Scientist: The target is ribosome maturation factor RimM from Desulfuromonadales.

Target sequence: MNRSGSSLFKVGVVTGTHGLRGDLKVRTLTSGSDSLCHARFVELRPAEGGSTQRFTPARATPHKNVMLLRLQGREDINVVQEWIGAEVWMDRADLPELDEDESYWFELEGLRVIDATLGEIGVLEEMFTTPAHDIYVVRGPFGEVLVPAVEEFIKAVDFDQALLRVDLPQGLVNLEERRDPA

Starting minibinder sequence: MSEVFKGFEEISKEEGFNFHPPEPGKGFAFAEVPDPRGKFNITVKANEESIKGLILDKEKNDVVSIKHKLEKPSDMKKELRKVIKEIKEYVENN

A model of the two together, with the target as the first chain:
Amino acid sequence: MNRSGSSLFKVGVVTGTHGLRGDLKVRTLTSGSDSLCHARFVELRPAEGGSTQRFTPARATPHKNVMLLRLQGREDINVVQEWIGAEVWMDRADLPELDEDESYWFELEGLRVIDATLGEIGVLEEMFTTPAHDIYVVRGPFGEVLVPAVEEFIKAVDFDQALLRVDLPQGLVNLEERRDPA
Amino acid sequence: MSEVFKGFEEISKEEGFNFHPPEPGKGFAFAEVPDPRGKFNITVKANEESIKGLILDKEKNDVVSIKHKLEKPSDMKKELRKVIKEIKEYVENN
């Protein structure tokens, strides 16, 4: 069951500042993500001991491998430096609606991956994108398995059970890397 | 860039691959290997521990996974050339 809880999800981490106007450099969890451009609010959550604060973005723009995030009312580098290292969170309700067969990475990260033949092959820990398709990086008892995220292999996502069901062809998983239980 | 990723980039330039350096906070790089006939989507991924090749024929649902361990960073170019040879042999025979 859902507790009456936050619809917020972690978008990235503040890794530094840019310019004298106090733009925050945010390394997003998914490269190339433009999620912050849609945020009506962000929460900055310090790693330790600090208070979470909510801010309104004045703008969010891509810059090289990061997003530059300017906070309304915090346009001075001396003020924003305190947020370096903080997690950046936003409301998932602010994200654009995706097509029925699409999901955001934050929804997929951490799912247990269950193969139709082999059973559990690991946890979905990373992904990267090629022009042809996404590739899921699954780590578990067969080591690191690279799974093309295509309909032939990806069968179902069960968010309630946190499962990703796949049906992988022979040869994709190296059975010789399986760690035997002691 | 580490010796592994620098070697990956050098070989990728030599071979005409589309190299993608590691993103900040990520511990791997990857490259797209062109198939002039357009039959296969081919990816090579490497971190400090291994090089993996993935050859996908989307029309047949066939996929081949190739893995070579890296015992040390200085082996990167040698092991990558072995992976490339395996990829080329597969593509030529299929």

All structures and binding effects here are computed, and none has been tested experimentally.

What does Asn61→Met do in the binder's fifth strand?

Colleague: Predicted binding is improved, and this design becomes the baseline. Asn61 lay against only the target's Glu152, whereas methionine also reaches Val150 and Phe153 in the same loop. A longer, nonpolar side chain probably covers that hydrophobic patch better. The binder's Lys26 also gains a hydrogen bond to the backbone of target Met127.

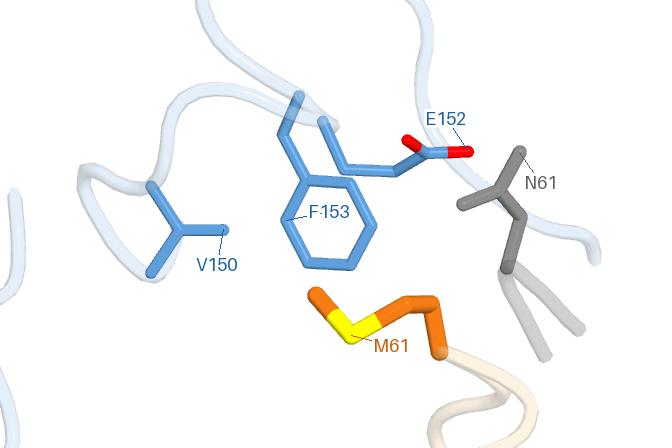
Asn61→Met beside Val150, Glu152 and Phe153, with the old side chain gray, the new one orange and target residues blue. In every panel, a dashed line is a polar contact in that particular model; the text goes by what most predictions agree on, which may be fewer bonds.

Scientist: And Phe30→Leu, in the second strand?

Colleague: It scores far below the baseline. Phenylalanine spans the target's Phe128, Thr129 and Thr130, while leucine touches only Phe128. A new contact between binder Leu56 and target His133 does not compensate. This target strand seems to need the breadth of a ring as well as hydrophobicity.

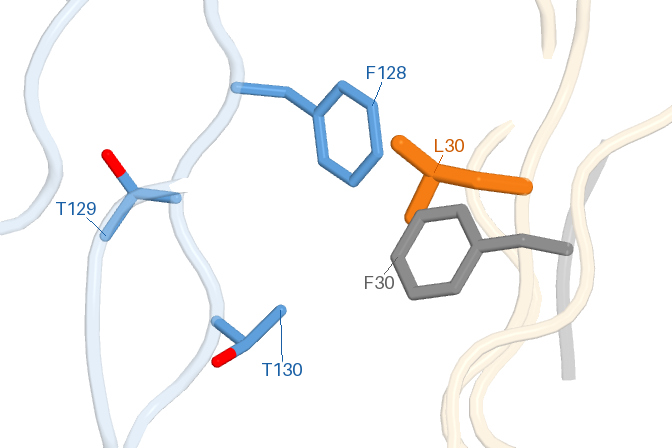
Phe30→Leu with target Phe128, Thr129 and Thr130.

Scientist: What about Glu32→Ile, further along that strand?

Colleague: Predicted binding is essentially unchanged, so Glu32 stays. Both side chains rest against the target's Thr130 and Pro131, which suggests that the charge matters little here.

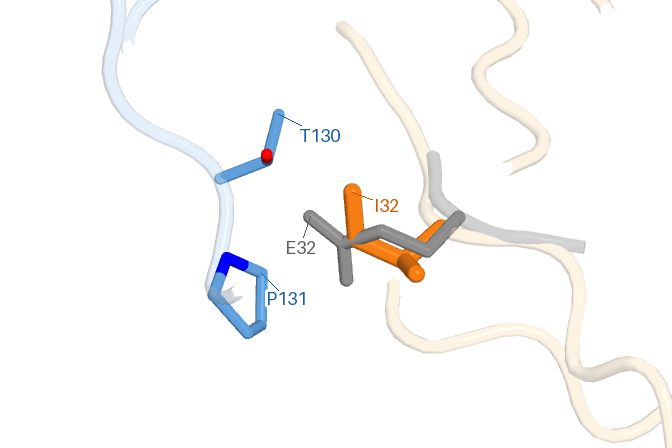
Glu32→Ile beside target Thr130 and Pro131.

Scientist: How does Phe28→Val, in a loop, fare together with Leu56→Phe in the fourth strand?

Colleague: Predicted affinity falls sharply. Valine keeps the contact with target Phe128 but loses Glu126. Phe56 adds the target's His133 and Val150 to leucine's partners, Pro148 and Phe153, while binder Met61 loses touch with Val150. The smaller loop residue or competition between neighbors could be responsible, but the pair does not separate them.

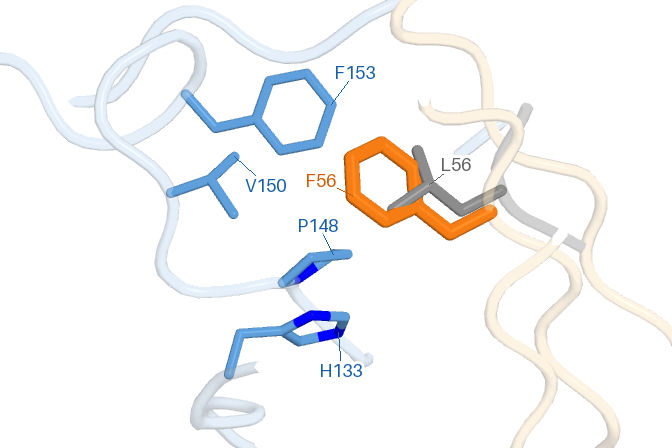
Leu56→Phe among target His133, Pro148, Val150 and Phe153.

Scientist: What happens with Glu23→Trp in a binder loop?

Colleague: It ranks about level with the baseline and is not kept. Glu23 had no stable partner, and tryptophan meets the target's Val13, Arg27, Thr28 and Leu29. Meanwhile, binder Lys26 loses its hydrogen bond and Phe30 slips off target Thr130. Those losses may offset the added surface, or that surface may contribute little.

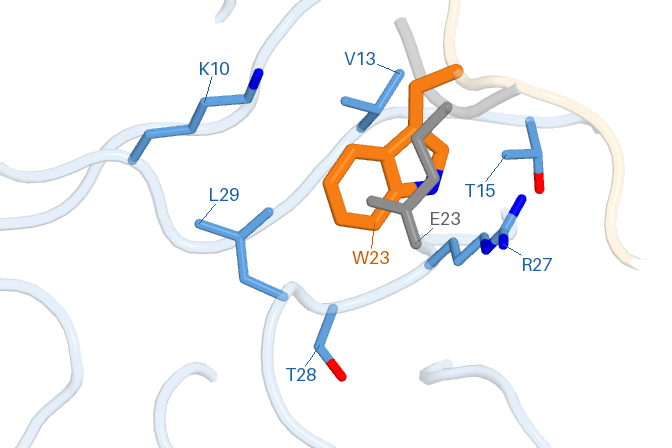
Glu23→Trp near target Val13, Arg27, Thr28 and Leu29, with the old binder overlaid on the new pose.

Scientist: And Lys52→Arg, in the fourth strand?

Colleague: There is no appreciable change in predicted affinity, so lysine remains. Both residues touch the target's Glu144 and Leu146 and hydrogen-bond to the Glu144 backbone. Arginine adds salt bridges to target Glu144 and Glu177, while the binder's Lys26 bond disappears. Surface salt bridges often yield little, because the charges give up interactions with water.

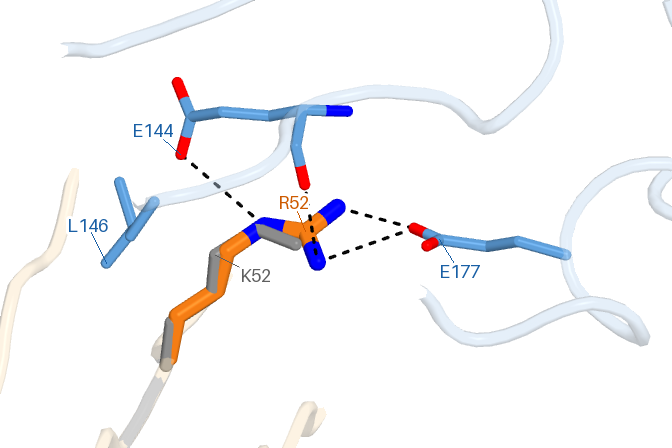
Lys52→Arg with target Glu144, Leu146 and Glu177.

Scientist: What comes of Leu54→Tyr with Ser65→Tyr, in the fourth and fifth strands?

Colleague: The pair is computed to be strongly unfavorable. In the baseline, Leu54 sits against target Pro148, and Ser65 hydrogen-bonds to the backbone of target Leu172. This design cannot be placed reliably on the target, so its contacts are unknown. Crowding by either ring is plausible.

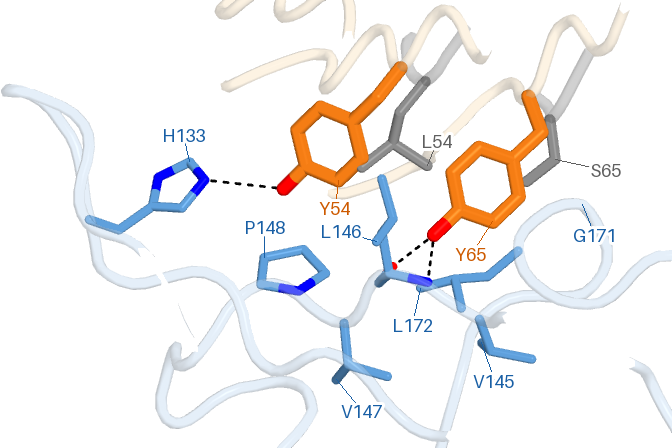
Leu54→Tyr and Ser65→Tyr with target residues including Leu146, Pro148, Gly171 and Leu172.

Scientist: How about Leu54→Ala, along with Lys69→Ala in the fifth strand?

Colleague: That design ranks far lower than the baseline. Ala54 no longer reaches target Pro148, and binder Lys52 loses contact with target Leu146. Position 69 has no lasting contact before or after. Lost hydrophobic packing at 54 is the likelier cause, though it is not isolated.

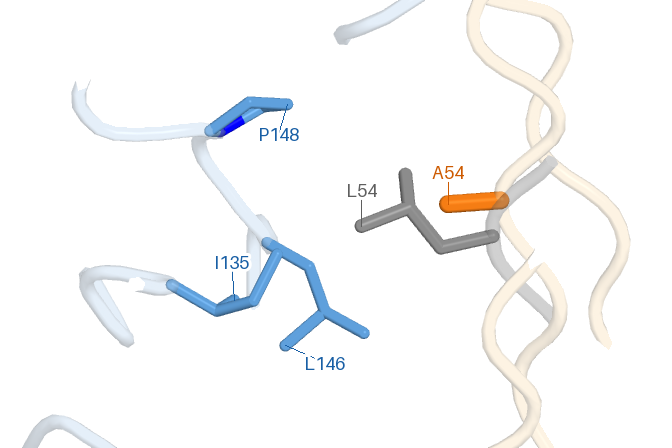
Leu54→Ala near target Ile135, Leu146 and Pro148.

Scientist: What does Asn41→Tyr do in the third strand?

Colleague: Predicted binding stays about the same, and Asn41 is retained. Tyrosine keeps the contact with target His133 and adds neighboring Ala132, while the binder's Lys26 bond is lost. Covering more of this target loop brings no evident net benefit.

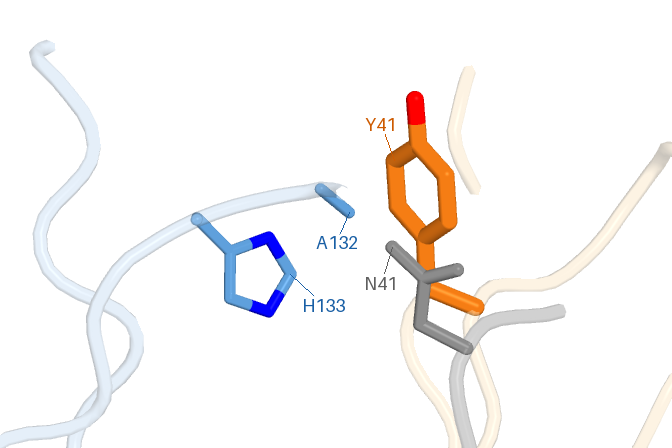
Asn41→Tyr beside target Ala132 and His133.

Scientist: And Ser50→Gln in the fourth strand, with Val63→Ala in the fifth?

Colleague: Predicted affinity rises, and both substitutions enter the baseline. Ser50 had no regular partner, but glutamine reaches far enough to hydrogen-bond to target Glu144. Ala63 gives up valine's contacts with target Phe153 and Pro169, stays against Leu172 and forms a backbone-to-backbone hydrogen bond with it. Binder Leu54 also gains the target's Ile135 and Leu146, although Met61 loses target Phe153. The smaller side chain may let the strand settle closer, but neither substitution can take the credit alone.

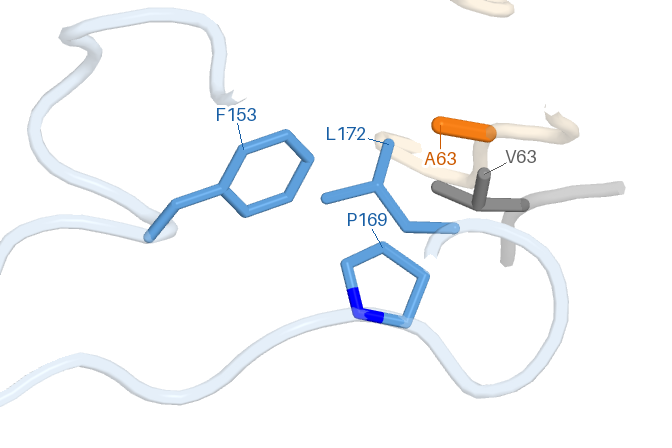
Val63→Ala with target Phe153, Pro169 and Leu172.

Scientist: From that baseline, what do Phe28→Ile and Ser65→Leu do?

Colleague: Together they reduce predicted binding. Isoleucine loses target Phe128 and only grazes Glu126. Leu65 preserves serine's backbone hydrogen bond with target Gly171 and its contact with Leu172, and adds Val145 and Leu146. Losing the ring at 28 may outweigh those additions, or the bulk at 65 may itself be a cost.

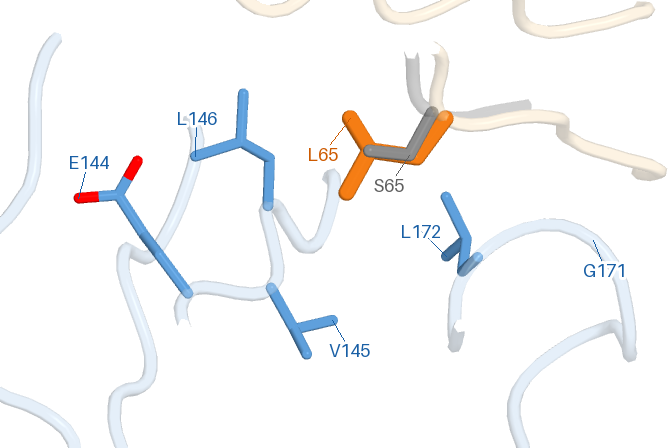
Ser65→Leu among target Val145, Leu146, Gly171 and Leu172.

Scientist: What about Lys52→Ile?

Colleague: It scores roughly even with the baseline and is not carried forward. Isoleucine touches the target's Glu144 and Leu146, but the hydrogen bonds from binder positions 50 and 52 to Glu144 are gone. Binder Lys67 gains bonds to the backbone of target Phe142 and Glu144, which may compensate.

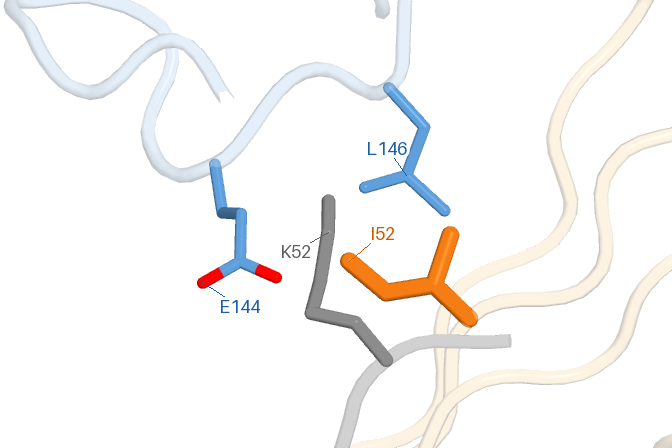
Lys52→Ile beside target Glu144 and Leu146.

Scientist: How does Glu32→Val compare?

Colleague: Predicted affinity holds about steady, so the baseline stands. Valine keeps target Thr130 and loses Pro131, while binder Asn41 and Ala63 pick up target Ala132 and Phe153, respectively. As with isoleucine, position 32 appears tolerant.

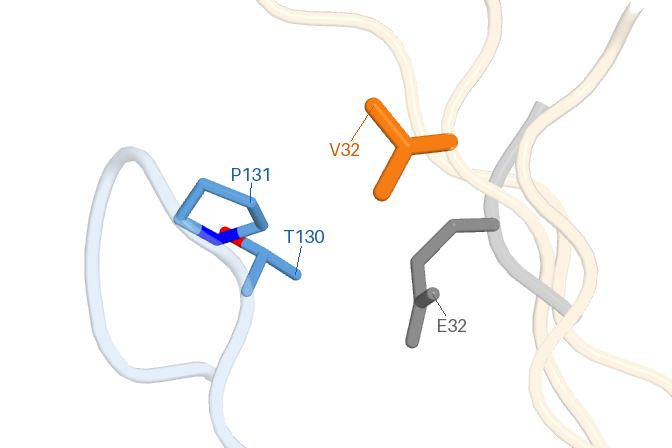
Glu32→Val with target Thr130 and Pro131.

Scientist: And Glu9→Lys in the first helix, with Asp62→Pro in the fifth strand?

Colleague: This design ranks lower. Position 9 has no persistent target contact in either form, and proline loses only aspartate's faint touch on target Pro169, so the contacts explain little. Proline lacks a backbone NH and could distort the strand, though an effect of the charge reversal cannot be excluded.

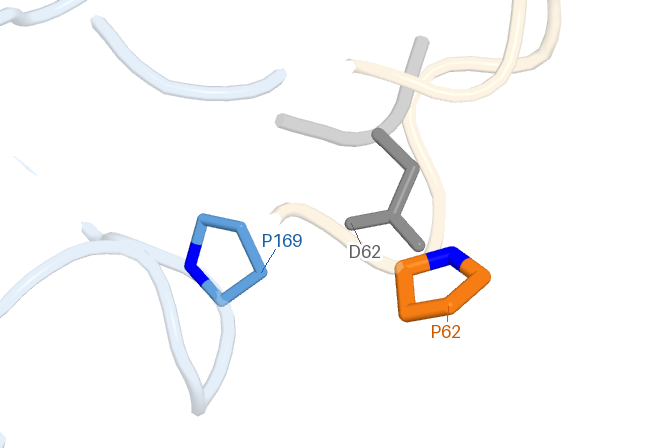
Asp62→Pro near target Pro169.

Scientist: What does Ser65→Phe do by itself?

Colleague: It is computed to be unfavorable. The backbone bond with target Gly171 and the contact with Leu172 persist, and the ring adds target Val173 and Asn174, so lost contacts are not the explanation. Every design so far with a larger residue at 65 scores below its baseline, suggesting that a small one fits better where the backbones pair.

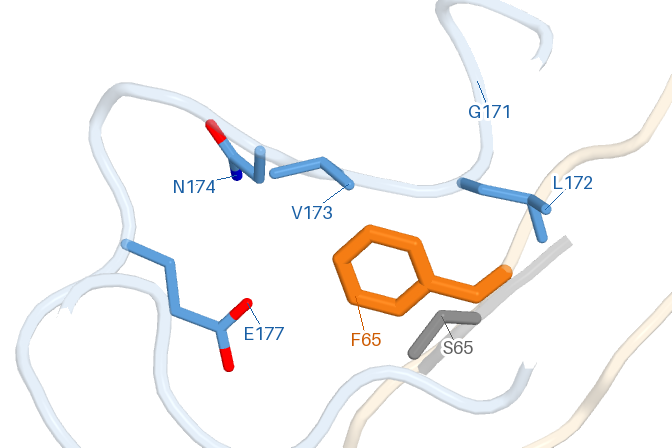
Ser65→Phe with target Gly171, Leu172, Val173 and Asn174.

Scientist: What if Glu32→Ile is combined with Lys45→Leu in the third strand?

Colleague: Predicted binding is reduced. Ile32 keeps the target's Thr130 and Pro131. Leu45 still touches target Phe128 and removes a positive charge near Arg139, but it loses Leu146 and the salt bridge with Glu144. Since Glu32→Ile alone is neutral on the earlier baseline, losing lysine is the probable cause.

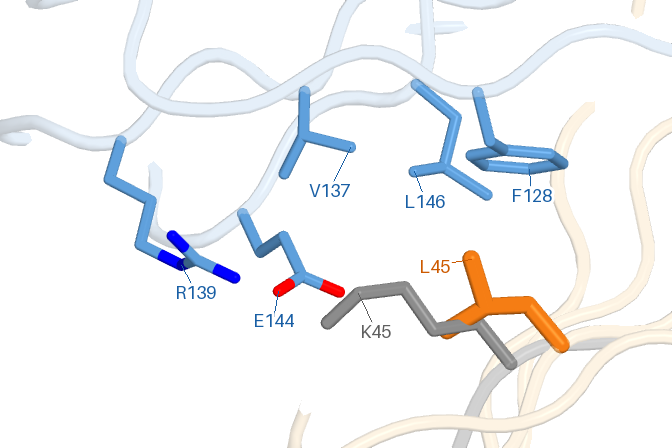
Lys45→Leu among target Phe128, Arg139, Glu144 and Leu146.

Scientist: And Phe30→Lys with Asp62→Asn?

Colleague: Predicted affinity falls steeply. In the baseline, Phe30 lies on the target's Phe128 and Thr130, while Asp62 just brushes target Pro169. No dependable bound arrangement emerges for this design, so new contacts cannot be assigned. Replacing the ring with a charge is the likelier problem, consistent with Phe30→Leu, but Asp62→Asn may contribute.

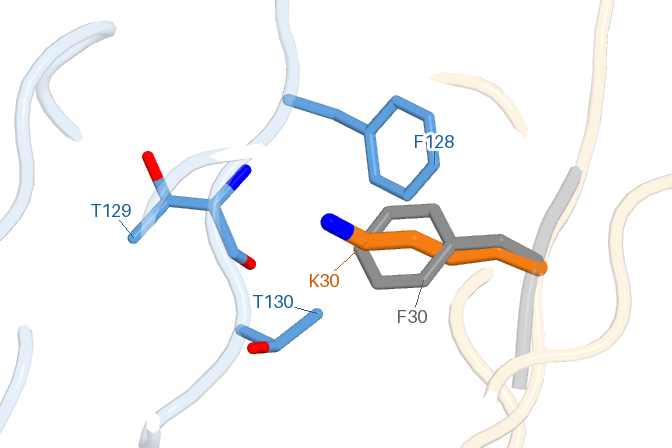
Phe30→Lys overlaid on the earlier design's pose, with target Phe128, Thr129 and Thr130.

Scientist: Which design ranks highest overall?

Colleague: The one carrying Ser50→Gln, Asn61→Met and Val63→Ala. It scores far above the start, and its interface is predicted with confidence.

Its sequence: MSEVFKGFEEISKEEGFNFHPPEPGKGFAFAEVPDPRGKFNITVKANEEQIKGLILDKEKMDAVSIKHKLEKPSDMKKELRKVIKEIKEYVENN

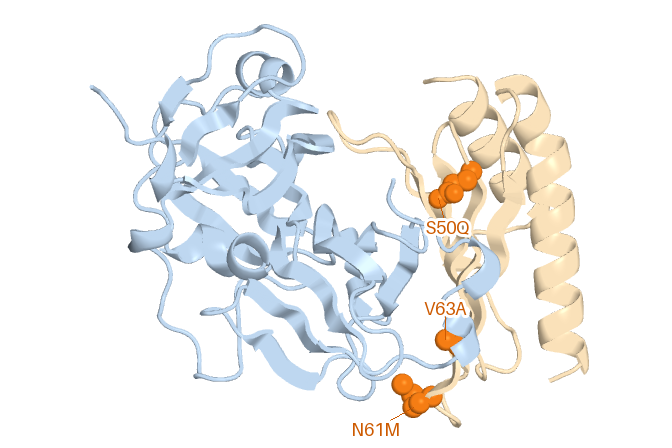
The whole final complex, with the target pale blue, the binder pale orange and side chains that differ from the start as orange spheres.

Scientist: So what does this target want from a binder?

Colleague: The predictions favor a sheet with a hydrophobic face and polar contacts alongside it. Phenylalanines at binder positions 28 and 30 cover target Phe128. The evidence is firmest for 30, since 28 changes only in pairs. Binder Leu54 and Leu56 supply medium-sized nonpolar side chains around target Pro148, and Met61 extends that surface to target Val150.

At target Glu144, the favored design offers a salt bridge from Lys45 and a hydrogen bond from Gln50. Its small Ala63 and Ser65 pair backbones with the target's Leu172 and Gly171. Binder positions 23, 32, 41 and 52 accept the replacements examined without a clear gain, even when these add contacts.

The predictions argue against removing the aromatic rings or putting bulk at 65. Less directly, they also disfavor shrinking or enlarging Leu54, making position 45 nonpolar, and placing proline in the fifth strand.